Student: A lone tryptophan sits beside an exposed strand in this site on a baseplate J/gp47 family protein from Lachnospiraceae.

The target is: MTVGGTVHVVITDSDDYGEASSTLVQYVQQTLDPEETAGEGYGLAPIGHVVSVASASPVSIEVKTTVTFEEGHNWSNTKAAIAEAVDAYFLELRKNWSETSQTIVRVSQIENRILGVDGVVDVTGTKLNGTASNMTLTEFCIPKLGGVSA

The starting minibinder, 87 residues long, is: QVRFRDLDDDGRVRYRRDDDGLPFALYLRSDGTMEAFMPLPLRDENGRVRYIPLRIIGDIGEATPLFDRIRRYRKEVLEELEEEEEQ

A model of the two together, with the target as the first chain:
């Protein structure tokens, strides 16, 4: 007889702070509350407590922005560096996921990181998944760079 | 949402340190939902301990016992590591 509600456990991978593999999720699930004997106390969870383990869910974010380049630079030769800068910001957010109640992907932070790329003069009109505003993620979600484009 | 007592002046989760030196944080929402943050130590296939970022979310009566069990488990893992280093 199952008593009480379900406790939710959300994890990320310790290597890249990204989506945890099904193998890792399963290992944590078996450690806390084996599915075959859910709520029966065969894991760390006390008898009568059901635990559901899942990975944090990646939210793929397409970054669309207007970049003004120095002479000699263009999207073709600078895109990789821009993507690397934005991806590094997303990694910072994922590292902090366990330290904040809610992740906010900020347009100003993205633009600041792109401005720091060699060959970039100005950045305007940045949209995240089509919206020109900060993106607030739920506590179950982590940001993933889907791409950067004009 | 109202976060109980474990927020700093900037509204960030205030981490505390357990007896084992590892961080943890918890706070209680006004609706009785508990959120806890703590690393979970697991041994990988090579015997190395990895600290998995972990968030516990649930009603306070359901989540608190699990949180306490994980804290105890962490101490056991650290004691095992210390014994291995002495060998």
């Amino acid at each position: 007889m199952t008593v009480g509600g379900t406790v939710h456990v959300v994890i990320t991978d310790s290597d890249d702070y990204g989506e945890a593999s099904s193998t890792l999720v399963q290992y944590v699930q078996q450690t806390l509350d084996p599915e075959e004997t859910a709520g029966e106390g065969y894991g760390l969870a006390p008898i009568g407590h059901v635990v559901s383990v899942a990975s944090a869910s990646p939210v793929s974010i397409e970054v669309k922005t207007t970049v003004t380049f120095e002479e000699g630079h263009n999207w073709s030769n600078t895109k990789a560096a821009i993507a690397e800068a934005v991806d590094a910001y997303f990694l910072e957010l994922r590292k902090n996921w366990s330290e904040t109640s809610q992740t906010i992907v900020r347009v100003s932070q993205i633009e600041n990181r792109i401005l720091g790329v060699d060959g970039v003069v100005d950045v305007t009109g940045t949209k995240l998944n089509g919206t020109a505003s900060n993106m607030t993620l739920t506590e179950f979600c982590i940001p993933k760079l889907g791409g950067v484009s004009a | 949402q109202v976060r109980f007592r474990d927020l700093d002046d900037d509204g960030r989760v205030r981490y505390r340190r357990d007896d084992d030196g590892l961080p943890f944080a918890l706070y209680l929402r006004s609706d009785g939902t508990m959120e806890a943050f703590m690393p979970l130590p697991l041994r990988d296939e090579n015997g190395r301990v990895r600290y998995i970022p972990l968030r516990i979310i649930g009603d306070i009566g359901e989540a608190t016992p699990l949180f306490d069990r994980i804290r105890r488990y962490r101490k056991e893992v650290l004691e095992e590591l210390e014994e291995e280093e002495e060998q």

How do they meet?

Tutor: Every structure and outcome here is computed, not measured. Binder residues 53 to 57 pair with the target backbone at H8, V10 and T12, beside that tryptophan, W97. The binder's helix lies against the target loop from L44 to H49.

Student: What is the expected outcome of the binder edits Y27→E and R55→K?

Tutor: Probably improved binding. E27 hydrogen-bonds to target S101, where tyrosine only rested. K55, on the pairing strand, keeps arginine's bonds to target V10 and W97, trades the T100 backbone for that of E139, and meets S98. Either edit may be responsible, and this mutant becomes the working design.

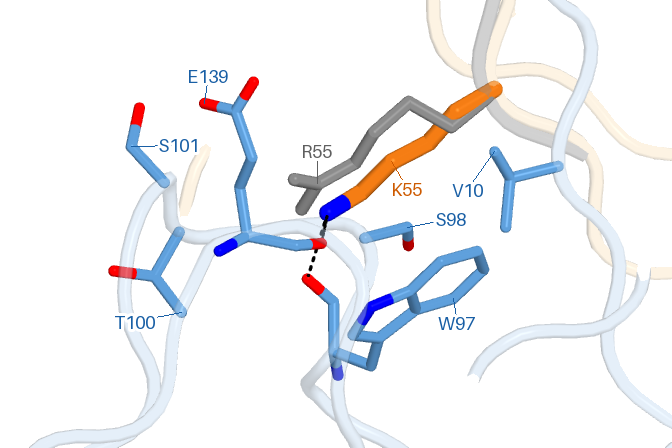
R55→K, with the old side chain gray, the new one orange, and target residues including W97, S98 and E139 blue. Throughout, dashed lines are the polar contacts of just the one model drawn; some don't hold up in repeat predictions, and the text doesn't count them.

Student: Does the mutant with R29→Y and L66→Y hold on as well as before?

Tutor: No, it is predicted to hold far less well. Strand residue 29 loses its salt bridge to target E139. On the helix, Y66 adds target V7 and P46 to leucine's A45 and V51, but neighbouring helix contacts disappear, suggesting crowding.

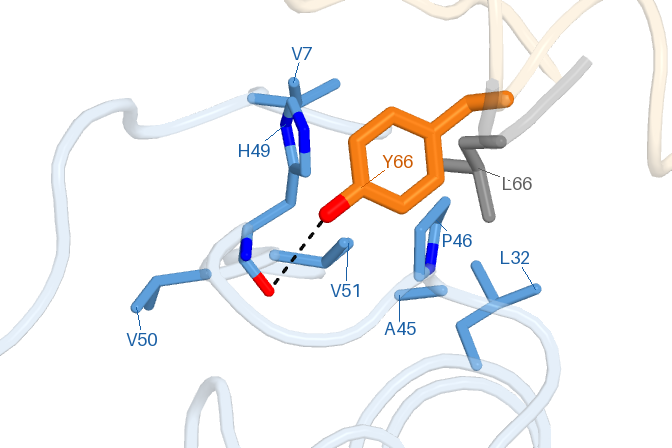
L66→Y among target V7, A45, P46 and V51.

Student: With F37→V and R50→I, is binding tightened or loosened?

Tutor: Loosened, by the look of the prediction. Both are strand positions. V37 still meets target S98, but isoleucine cannot replace R50's salt bridges to target D13 and D15 or its hydrogen bond to S14, which may account for the loss.

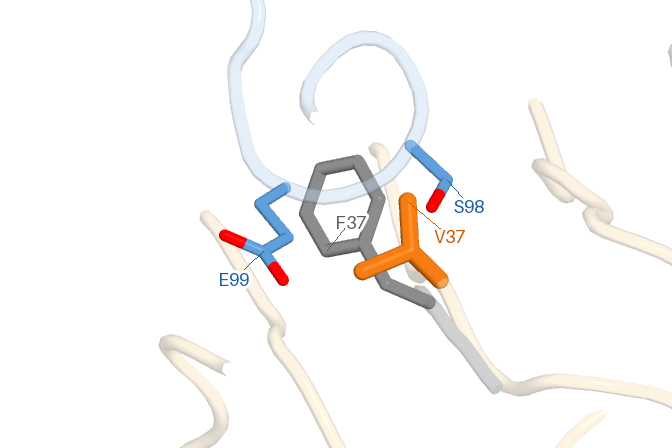
F37→V beside target S98 and E99.

Student: Say what P53→K and L66→F do to the interaction.

Tutor: They are expected to loosen it greatly, and no reliable binding arrangement emerges. Loop residue P53 normally bonds to the target's T12 backbone and nestles against S14, Y17 and W97. Losing its rigidity could hurt, as could forcing a ring against target A45 and V51.

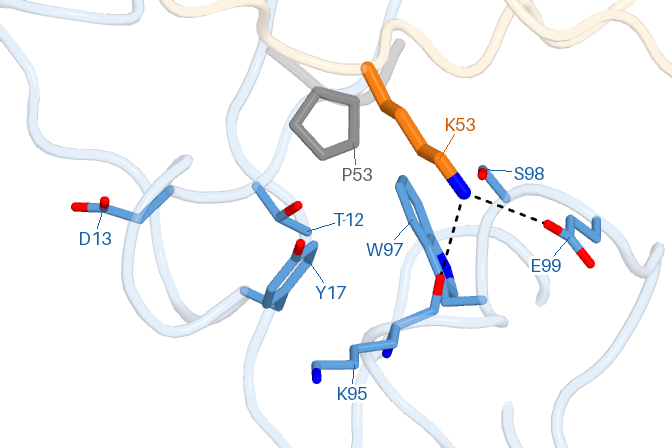
P53→K near target T12, Y17 and W97.

Student: Could R43→Q and K55→R weaken the interaction?

Tutor: Yes, a large weakening is predicted. Strand residue 43 loses its backbone hydrogen bond to target Y27. R55 resumes its original contacts, while binder E27 lets go of target S101. The two edits' shares cannot be separated.

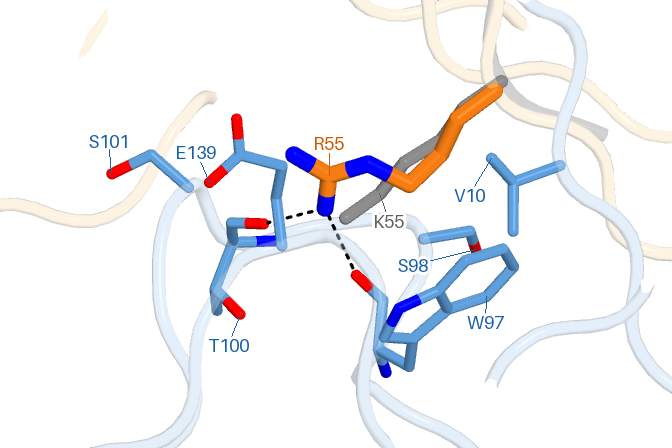
K55→R beside target W97, T100 and E139.

Student: What should I expect from I57→N and L66→W?

Tutor: Much diminished predicted binding, with no dependable placement of the binder. I57 normally pairs with target H8 and leans against F140, a surface that polar asparagine probably suits poorly. Tryptophan may also overfill leucine's space by target A45 and V51.

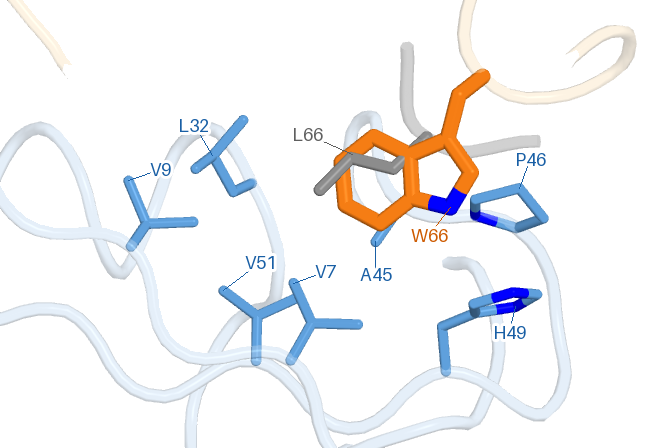
L66→W near target A45, H49 and V51.

Student: With E35→L and K55→F, does the binder hold on as well?

Tutor: Yes, and even better, as modelled. Leucine removes a negative charge from a strand close to target E139 and reaches F140. F55 gives up lysine's side-chain hydrogen bonds but keeps the pairing with target V10 and lies against W97, S98 and F140. Together they seem to form a hydrophobic cluster with the target's rings. Both edits join the working design.

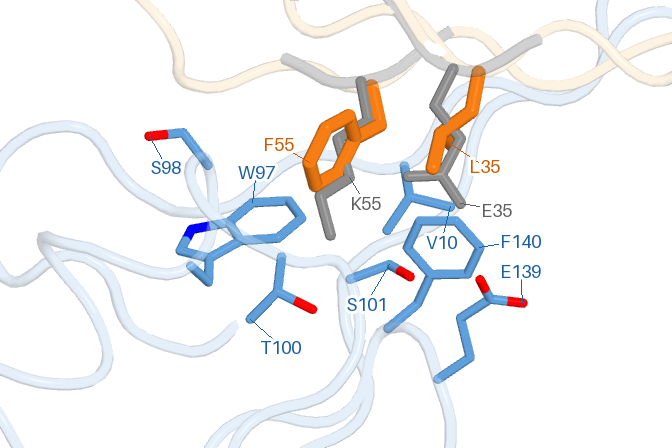
K55→F and E35→L with target W97, E139 and F140.

Student: Do L54→F and Y73→L tighten or loosen binding?

Tutor: They loosen it sharply in the prediction. On the pairing strand, F54 keeps target V9 and I11 and adds L32, but binder L40 loses target V28, perhaps displaced by the ring. On the helix, the shorter L73 hardly reaches target L44, which tyrosine covered.

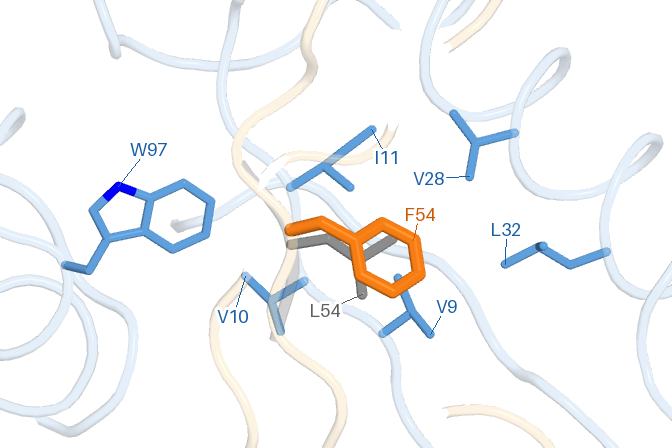
L54→F among target V9, I11, V28 and L32.

Student: What do I52→V and F55→K do to the interaction?

Tutor: They are predicted to loosen it. Strand residue 52 retains target I11 and L24. Lysine regains hydrogen bonds to the target backbone, yet both it and L35 lose target F140. That suggests covering the ring is worth more than those bonds, though valine may contribute.

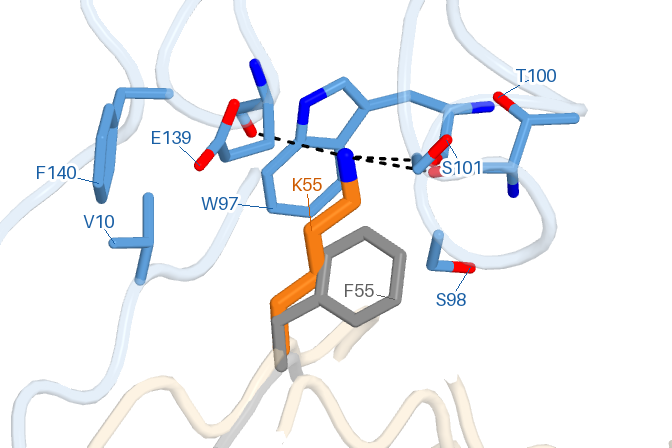
F55→K beside target W97, E139 and F140.

Student: Could R43→H and I56→S weaken binding?

Tutor: Yes, severely, and the computed complex is too uncertain to read contacts from. R43's backbone bond to target Y27 is at stake. I56 only grazes target V7, H8 and V9, but serine favors strands less and might unsettle the pairing.

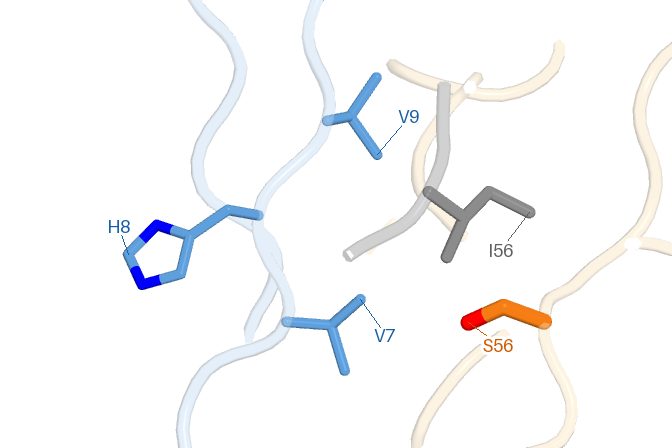
I56→S laid onto the working design's pose, by target V7, H8 and V9.

Student: What is the expected outcome of F37→H and P65→V?

Tutor: Probably greatly diminished binding. The local contacts don't explain it: H37 adds a hydrogen bond to target S98, and helix residue 65 keeps target P46 and H49. However, L35 and F55 both lose target F140, so the harm may be indirect.

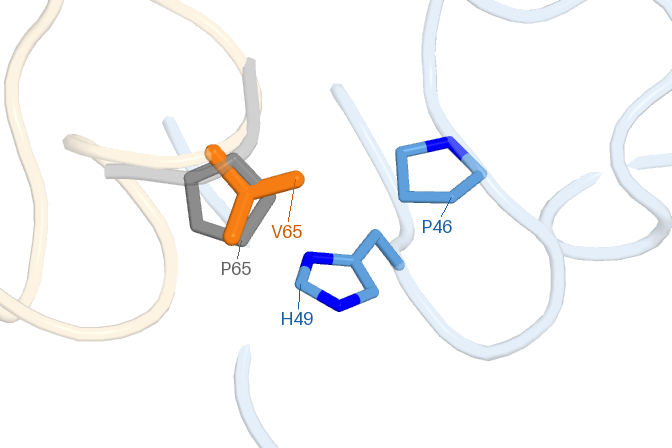
P65→V against target P46 and H49.

Student: Does the mutant with E62→Q and A63→E hold on as well?

Tutor: No, its predicted hold is weaker. Helix residue E62 hydrogen-bonds with target G5 and H49, whereas Q62 merely skims them. Position 63 stays at the fringe of target V7 either way. The lost bonds are a plausible cause.

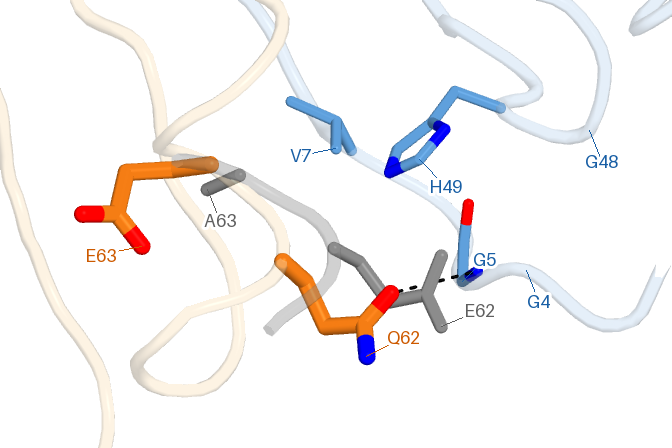
E62→Q and A63→E near target G5, V7 and H49.

Student: With R3→Y and I56→Y, is binding tightened or loosened?

Tutor: Much loosened, as computed. Strand residue 3 loses only a faint touch on target S101, and Y56 sits more fully against target V7 and V9. But binder Y15, F37 and L40 lose contacts, so the added bulk may shift the sheet.

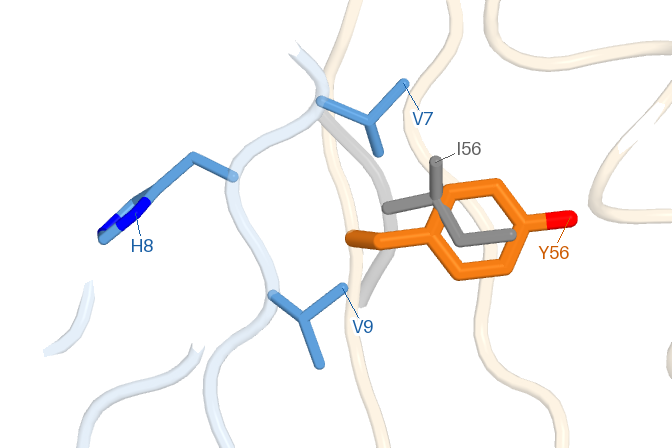
I56→Y beside target V7, H8 and V9.

Student: Say what R50→S and L66→W do.

Tutor: They greatly loosen the modelled interaction. In this working design R50 is already marginal, brushing target S14 and D15, and serine stays marginal. W66 adds target V7, P46 and a hydrogen bond to H49, yet binder P53, I57 and I70 lose contacts. The ring may wedge the partners apart.

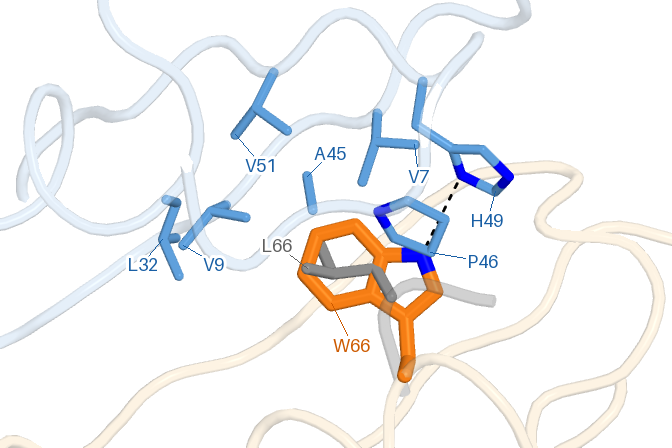
L66→W among target V7, P46, H49 and V51.

Student: Could I52→L and E62→M weaken the interaction?

Tutor: Yes, that is the prediction. L52 keeps target L24 but exchanges I11 for the polar S14. M62 rests against target G4, G5 and H49 without glutamate's hydrogen bond to the G5 backbone. Either change could matter.

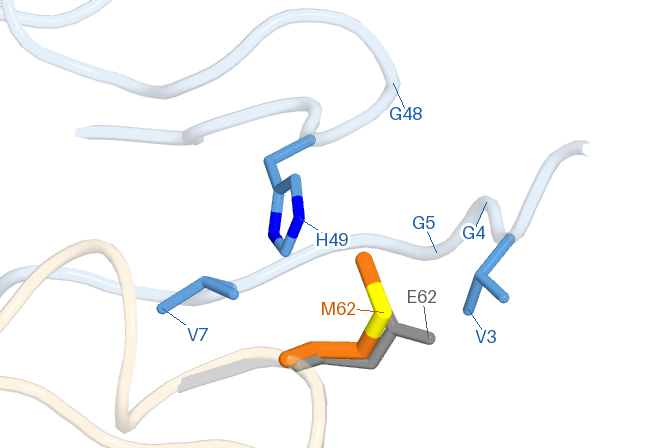
E62→M by target G4, G5 and H49.

Student: What is expected of L40→I and L66→M?

Tutor: Diminished binding is expected. Strand residue L40 fits against target V28 and L32, and isoleucine, branching nearer the backbone, largely loses that fit. M66 keeps target A45 but swaps V51 for L44. Shape seems to matter even among hydrophobic residues.

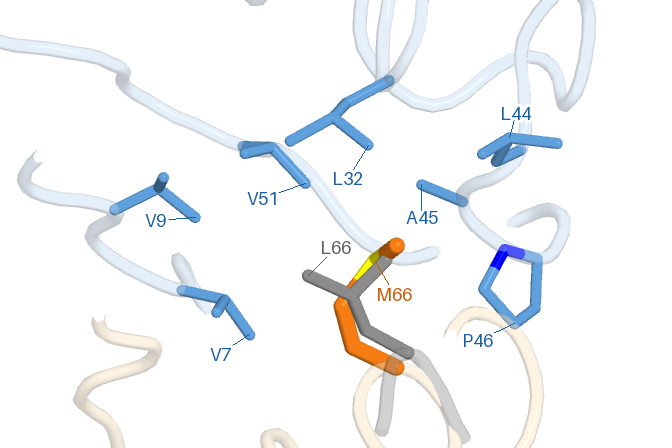
L66→M near target L44, A45 and V51.

Student: Does the binder hold on as well with R29→Q and L40→M?

Tutor: No, less well in the prediction. M40 preserves the contacts with target V28 and L32, while neutral Q29 forfeits the salt bridge to target E139. The charge is the likelier explanation, though methionine is not cleared.

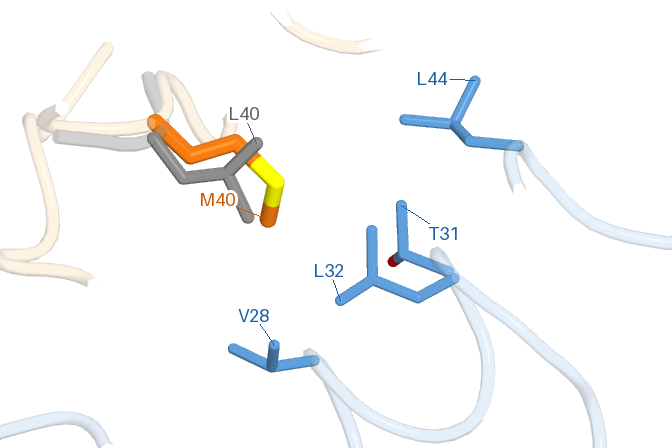
L40→M beside target V28, T31 and L32.

Student: Do R43→L and F55→I tighten or loosen binding?

Tutor: They loosen it, going by the modelling. L43 loses the backbone bond to target Y27. I55 retains target V10, W97 and S98, but neither it nor L35 reaches F140, perhaps because isoleucine lacks the ring's span.

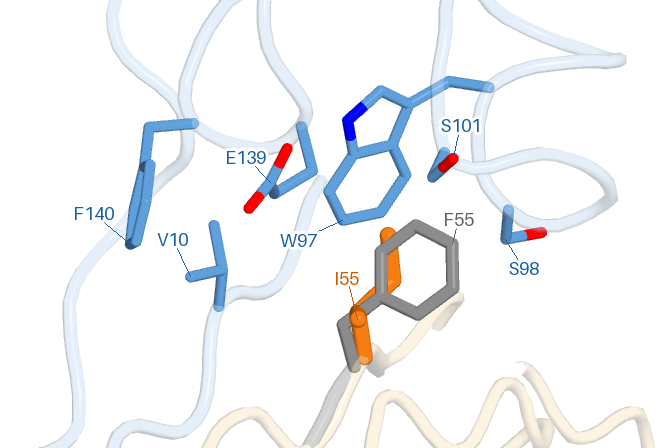
F55→I beside target W97, S98 and F140.

Student: Which design is best overall?

Tutor: The working design carrying Y27→E, E35→L and R55→F, which is predicted to bind far better than the start.

Its sequence is: QVRFRDLDDDGRVRYRRDDDGLPFALELRSDGTMLAFMPLPLRDENGRVRYIPLFIIGDIGEATPLFDRIRRYRKEVLEELEEEEEQ

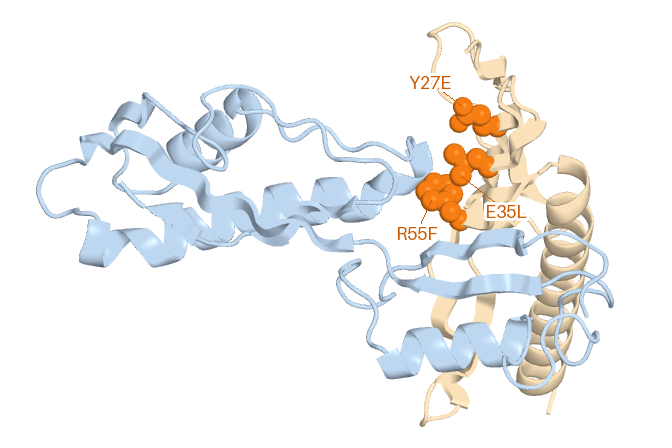
The whole final complex, with the target pale blue, the binder pale orange and the side chains changed from the start as orange spheres.

Student: What does this target want from a binder?

Tutor: The predictions favor a strand paired with target H8, V10 and T12, with proline at binder position 53 and aliphatic residues at 52, 54, 56 and 57. They favor phenylalanine at 55 together with leucine at 35, covering target W97 and F140. Around that core, they favor R29 opposite target E139, L40 and R43 along the target helix bearing Y27 and L32, and a binder helix offering E62 to target G5, P65 to P46, L66 to A45 and V51, and Y73 to L44.

They disfavor aromatic bulk at binder positions 54, 56 and 66, and trading F140 coverage for hydrogen bonds. Because the edits come in pairs, each single-position preference remains an inference.